The starting design is a nanobody of 121 residues, set against a largely helical surface of a phage tail assembly protein from Achromobacter.

Target sequence: MPKKEIPDELTITLRKTVTLGQGSDAETFTELALREPIVEEVLAFNKESGKDAGDALRKLIAKVSGTPIAVISRIGARDFTTAANYLTSFMGGDEDEAGDEDEETGAGK

Starting nanobody: QVQLQESGGGLVQPGGSLRLSCAASGLTTNIFIMSWVRQAPGEGREWVSSILSFNGVTYYADSVKGRFTIARDNVKNTLYLLMDSLKSDDTAVYYCARSTLFSSPDDPDYWGQGTQVTVSS

Co-folded model of the target and the binder:
């Protein structure tokens, strides 16, 4: 059975662009460029996620995208969920690099 | 949509053990938190333990640490609470609850009906 492979990088085009700053210092963010987190980043996430997993994910997304956390706080919920799904896919306890066995849908129907 | 159903409660002597189960259905997201919360007669609700859906990391209240174990079977979508060294203070209705990344930690999205645990000689 083929295994689904997690891409090395994921670029999310923001449904809701975010602008930080005012006047000539304003910067507009139109996408998030995510990479696989390193072990240190995953461990930091695990340490904080027990109290507030959403806050811990905002910090992780900011780190792996090089994007200010204030931007992550203003993106749309669907884009946040897409980023969270990508990053947490590296954290499963399954045997394969490509993810878990969630693809068992359609039990012979 | 989401339905949670607890089982496994009962009467047990102090020092005894029980395993609670919570069958979950209708879980449509990959990222959620499953928790056990208990309520003793005349008391408020007390958080007991939580487990994250995506990495299996577990958290415990100080009152149960070392005695209780939370676990989740991802294939069956069933949450467990293994309770050892039970004390009379553990007597309560135990609820299974589900939260998302957007839920308040204190206000889960869904609750089960509860199962009674009674520790009495």

All structures and binding effects described here are computed, and none is measured. Residues are numbered sequentially along each chain, not by an antibody numbering scheme.

All three binding loops reach the target. In CDR1, I31 rests against target A84, N85 and T88. In CDR2, F54 lies against target F45, T88 and M91, while N55 hydrogen-bonds to target N46 and Y59 to the backbone of target N46 and G50. In CDR3, L101 meets target A53, G54, L57 and F80, and F102 meets target A77 and F80. Each variant is made from and compared with the reference, the best design so far, which is initially this one.

## Variant 1: I31L+L101N

Binder I31 touches target A84, N85 and T88, and binder L101 covers the nonpolar patch around target L57 and F80. Computationally, the binder carrying I31L+L101N compares unfavorably with the reference. It cannot be placed reliably on the target, so its new contacts are unknown. A polar amide probably suits the patch poorly, although the altered branching at position 31 may also matter.

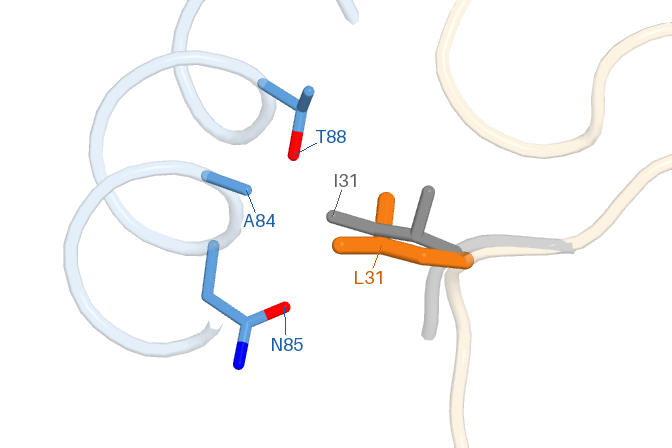
I31L overlaid on the reference pose, with the old side chain gray, the new one orange, and target A84, N85 and T88 blue. The close-ups each come from a single predicted structure, whose polar contacts are dashed; some don't hold up in repeat predictions, and the text doesn't count them.

## Variant 2: N55S+L101P

Binder N55 hydrogen-bonds to target N46, and binder L101 contacts target A53, G54, L57 and F80. Predicted binding under N55S+L101P is impaired, and no dependable pose emerges. Serine may be too short to keep the bond, while proline offers less nonpolar reach than leucine and restricts the loop backbone.

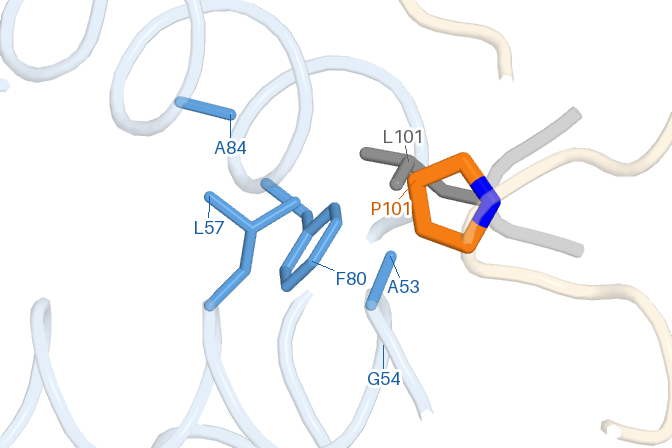
L101P beside target A53, G54, L57, F80 and A84.

## Variant 3: D106N+P108L

Neither D106 nor P108, both in the binder's CDR3, has a steady partner on the target. With D106N+P108L in place, modelled binding falls and the pose is uncertain. The contacts do not explain this result. Removing a charge and a rigid proline might change the shape of the loop that presents L101 and F102.

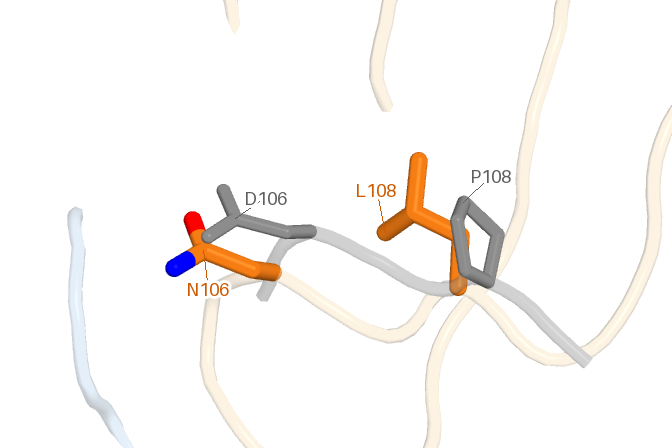
D106N+P108L, with no target residue near enough to be drawn.

## Variant 4: N55S

This replacement shortens binder N55, the hydrogen-bond partner of target N46, and changes nothing else. Per the model, N55S probably impairs recognition of the target. No trustworthy structure shows what the serine does, but a reasonable inference is that this reference relies on the asparagine amide to reach target N46.

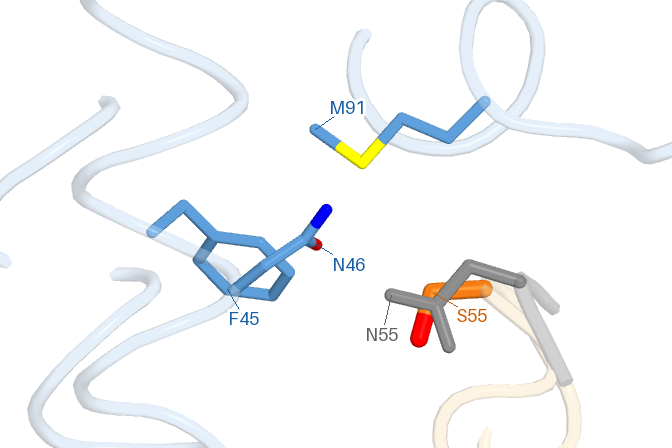
N55S overlaid on the reference pose, near target F45, N46 and M91.

## Variant 5: L52F

Binder L52, in CDR2, only grazes target S49. The binder carrying L52F is computed to bind less well than the reference, and its placement is unresolved. So light a contact does not account for the loss, though a rigid aromatic ring may need more room than the neighboring target helix allows.

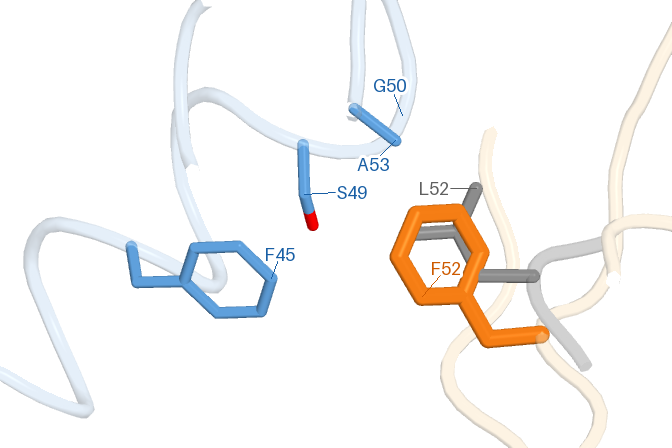
L52F beside target F45, S49, G50 and A53.

## Variant 6: N55D+Y59F

Binder N55 bonds to target N46, and binder Y59 bonds to the backbone of target N46 and G50 while leaning on that glycine. Binding under N55D+Y59F is predicted to weaken, with no reliable geometry to inspect. Both replacements roughly preserve shape but remove a hydrogen-bond donor, and aspartate adds a charge. Either could disrupt the polar part of the interface.

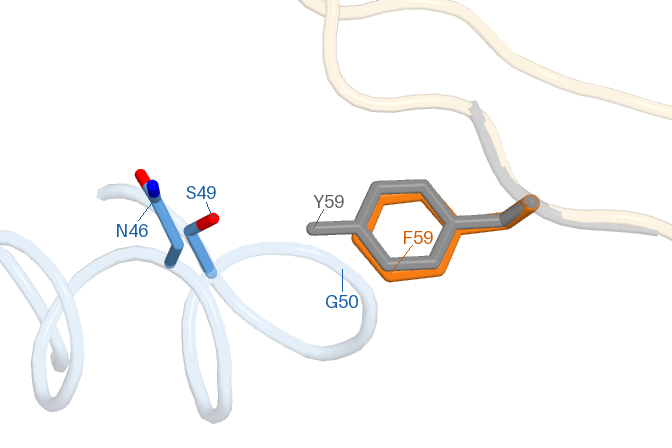
Y59F overlaid on the reference pose, near target N46, S49 and G50.

## Variant 7: V57L+L101N

Binder V57, in CDR2, brushes target N46, whereas binder L101 sits against target A53, G54, L57 and F80. With V57L+L101N in place, computed binding falls, and the new contacts cannot be assigned. L101N now appears in two unfavorable pairs, which suggests a need for a nonpolar side chain there, although neither pair isolates it.

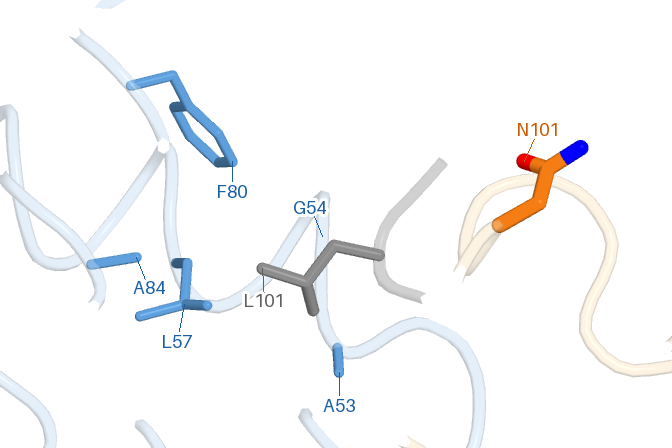
L101N overlaid on the reference pose, among target A53, G54, L57, F80 and A84.

## Variant 8: F54M+F102T

Binder F54 lies against target F45, T88 and M91, and binder F102 against target A77 and F80. The model indicates that F54M+F102T probably impairs recognition, and it settles on no clear pose. Each old ring meets a target phenylalanine. Flexible methionine and small, polar threonine may be poor substitutes for these flat surfaces, but their effects cannot be separated.

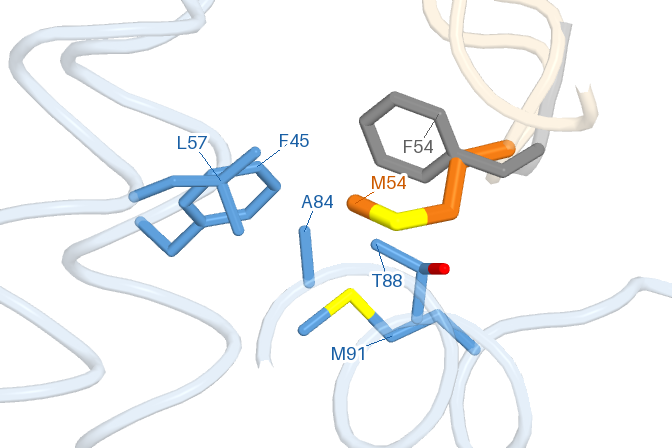
F54M overlaid on the reference pose, near target F45, L57, A84, T88 and M91.

## Variant 9: N30Y+L52K

Binder N30, in CDR1, makes only glancing contact with target N85, as binder L52 does with target S49. Computationally, N30Y+L52K compares unfavorably with the reference, leaving the binding geometry in doubt. Lysine may be costly to shield from water at position 52, or tyrosine may be too bulky at position 30.

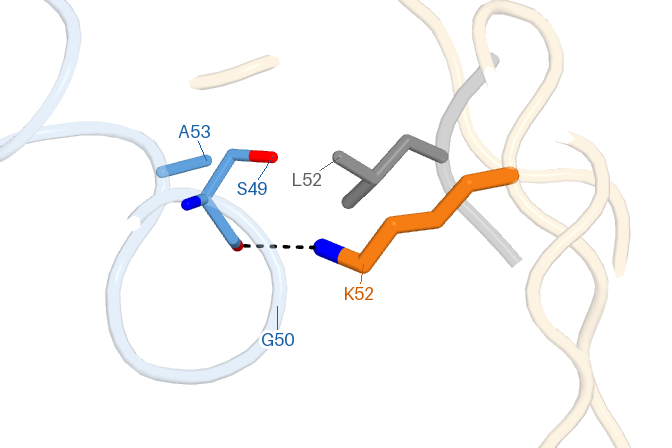
L52K beside target S49, G50 and A53.

## Variant 10: N55R+Y59W

Binder N55 and Y59 supply the hydrogen bonds to target N46 and G50. Modelled binding under N55R+Y59W is impaired, and no convincing complex results. Arginine and tryptophan can both donate hydrogen bonds, but their donors sit at different distances and angles from the backbone, so they probably cannot reproduce the original arrangement.

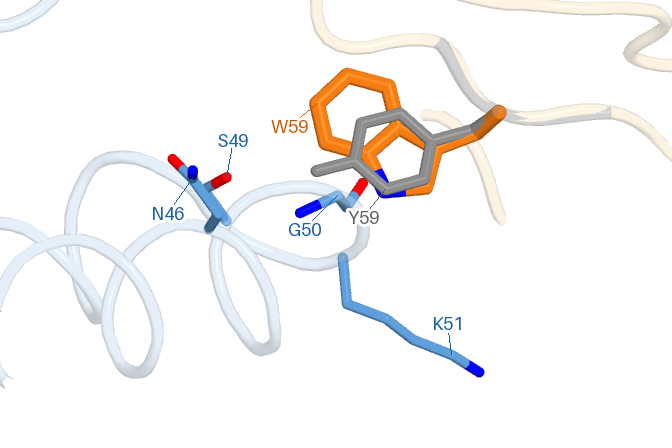
Y59W overlaid on the reference pose, near target N46, S49, G50 and K51.

## Variant 11: N55R

Here arginine replaces binder N55, the partner of target N46, while binder Y59 stays. With N55R in place, predicted binding falls and the pose remains undetermined. The arginine is therefore unfavorable even without the tryptophan. Since both a shorter and a longer side chain lose ground, the reach of asparagine seems to matter in this reference.

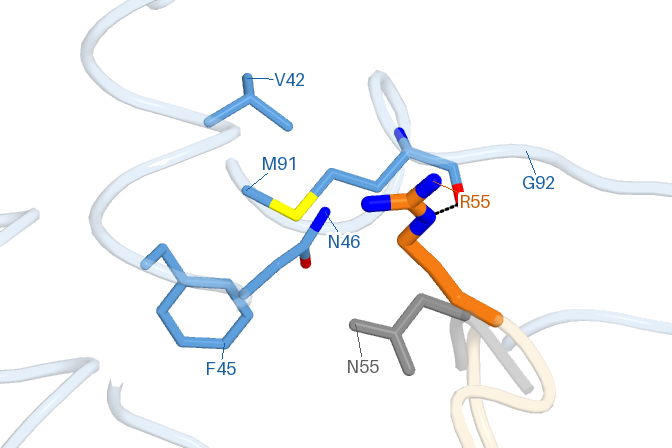
N55R beside target V42, F45, N46, M91 and G92.

## Variant 12: F54L

Leucine replaces the ring of binder F54, which contacts target F45, T88 and M91. Per the model, F54L probably weakens recognition of the target. The leucine cannot be located with confidence. Because it is also nonpolar, the result suggests that this site favors the size or flatness of phenylalanine as well as its hydrophobicity.

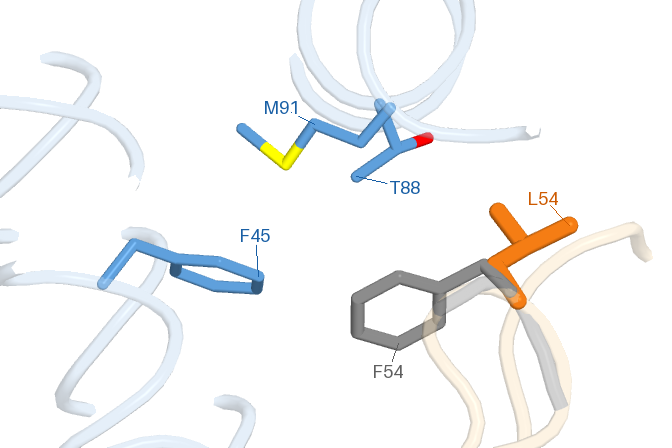
F54L beside target F45, T88 and M91.

## Variant 13: F54L+Y59A

Binder F54 faces target F45, T88 and M91, and binder Y59 engages target N46 and G50. The binder carrying F54L+Y59A is computed to fare worse than the reference and has no well-defined pose. F54L is already unfavorable alone. Alanine at position 59 removes both a ring and a hydroxyl, a plausible further cost that this pair does not establish.

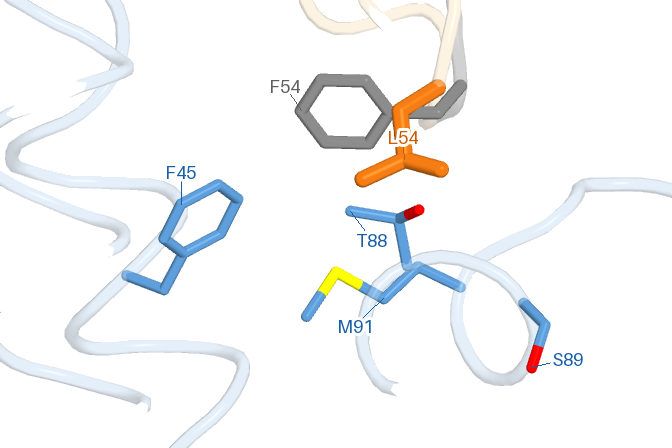
F54L overlaid on the reference pose, near target F45, T88, S89 and M91.

## Variant 14: N30F+L52R

Binder N30 and L52 lie just within reach of target N85 and S49, respectively. Expected binding under N30F+L52R is reduced, and the contacts are unresolved. As in variant 9, an aromatic residue at position 30 accompanies a positive one at 52. Crowding at 52 would fit the phenylalanine, lysine and arginine results alike, although only phenylalanine is tested alone.

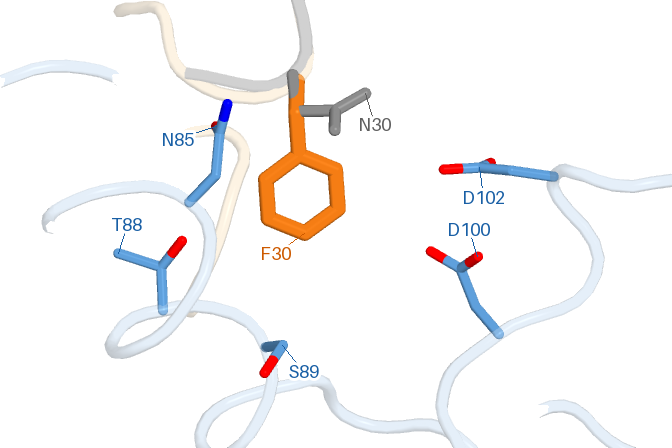
N30F overlaid on the reference pose, with target residues including N85, T88 and S89.

## Variant 15: V57N

Binder V57 offers only a marginal, nonpolar contact to target N46. With V57N in place, predicted binding rises, and this variant becomes the reference.

Binder N57 now hydrogen-bonds to target N46, and the pose shifts. Binder N55 gives up its own bond to that residue and settles against target M91, while binder P105 gains contact with target D52. An amide can both donate and accept hydrogen bonds, so it probably suits the target asparagine better than valine does. Because one bond replaces another, the gain may come from better geometry or from the added packing.

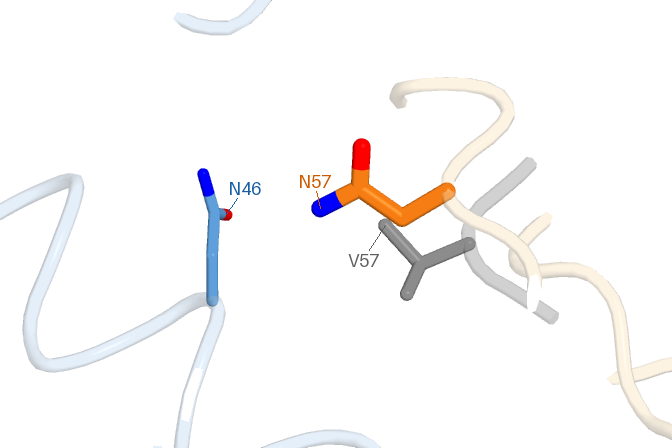
V57N beside target N46.

## Variant 16: S53T+F102V

In the new reference, binder S53 in CDR2 has no steady target contact, and binder F102 rests on target A77 and F80. Per the model, S53T+F102V probably impairs recognition severely, and no reliable pose is found. Valine is likely too short to cover the surface that the ring occupies, although a branched threonine next to binder F54 could also disturb CDR2. The reference keeps V57N alone.

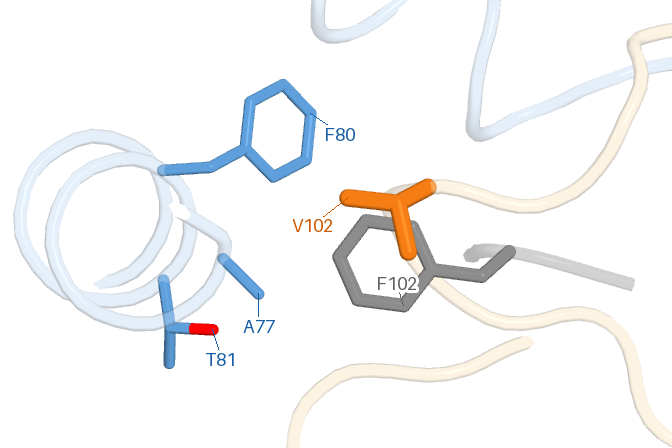
F102V beside target A77, F80 and T81.

## Variant 17: N55S+P105R

Binder N55 now touches target M91, and binder P105, in CDR3, touches target D52. Computationally, the binder carrying N55S+P105R compares favorably with the reference, and both replacements are carried forward with V57N.

The pose shifts again. Binder S55 retains the contact with target M91, while binder R105 lies against target K51 and forms a backbone-to-backbone hydrogen bond with it. Proline constrains the backbone and lacks an amide hydrogen, so its removal may matter more than arginine's charge, which matches that of the lysine. N55S, unfavorable in variant 4, is plausibly tolerated because binder N57 has taken over the bond to target N46. Neither replacement can be credited separately.

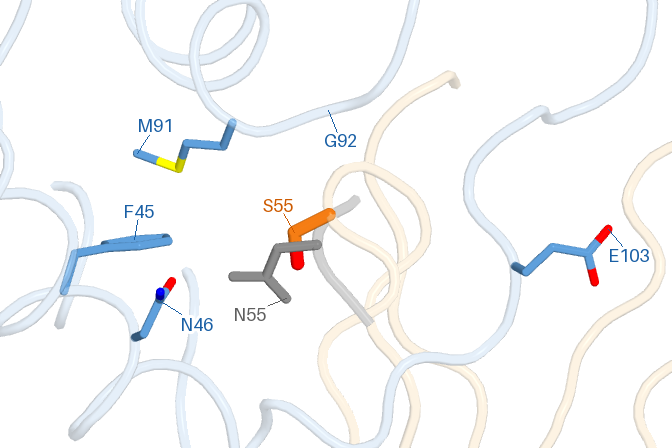
N55S beside target F45, N46, M91, G92 and E103.

## Variant 18: T29A+I33L

Both positions belong to the binder's CDR1, where T29 has no steady target contact and I33 touches target A53. Predicted binding under T29A+I33L is improved, and both replacements are kept.

Binder A29 still has no regular partner, whereas L33 meets target G50 in a shifted pose. Binder L52 closes against target S49, and binder S104 against target D52. Binder L101 leaves target A53 and G54 and gains target A84. Leucine branches farther from the backbone than isoleucine, which may let the loops seat more closely, though an indirect contribution from T29A cannot be excluded.

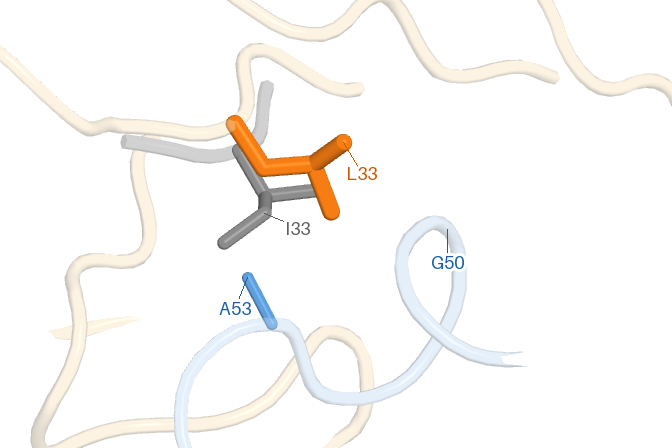
I33L beside target G50 and A53.

## The resulting design

The best design of the series is variant 18, which carries T29A+I33L+N55S+V57N+P105R. Its predicted binding is far better than that of the start, and its interface is modelled with moderate confidence.

Final nanobody: QVQLQESGGGLVQPGGSLRLSCAASGLTANIFLMSWVRQAPGEGREWVSSILSFSGNTYYADSVKGRFTIARDNVKNTLYLLMDSLKSDDTAVYYCARSTLFSSRDDPDYWGQGTQVTVSS

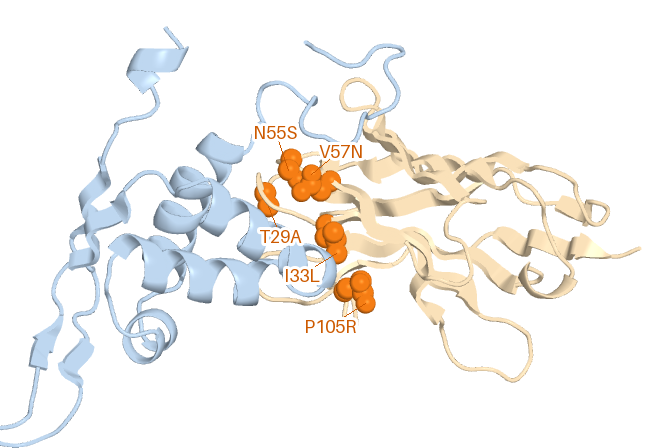
The whole final complex, with the target pale blue, the binder pale orange, and side chains that differ from the start as orange spheres.

## What the target asks of a binder

The predictions favor a nonpolar core against the target helices. Binder F54 covers target F45, T88 and M91, binder F102 covers target A77 and F80, and the aliphatic binder residues I31 and L101 both reach target A84. The case for phenylalanine is clearest at position 54, where leucine alone is unfavorable. Evidence for the other three positions comes from paired replacements.

Beside this core, the predictions favor well-placed neutral polar groups: asparagine at binder position 57 to bond with target N46, and tyrosine at 59, which in the final model bonds to target S49 and the backbone of target N46. Serine at binder position 55 appears acceptable alongside N57 and R105. Leucines at binder positions 33 and 52 fit against the small target residues G50 and S49. In CDR3, binder S104 touches target D52, while binder R105 makes a backbone bond to target K51 and binder D106 forms a salt bridge with it, perhaps offsetting the two adjacent positive charges.

The modelled results argue against shrinking the interface rings, putting asparagine or proline at binder position 101, introducing bulky or positive side chains at 52, and replacing binder D106 and P108 together. They also disfavor removing the hydrogen bond to target N46 unless another binder residue supplies it.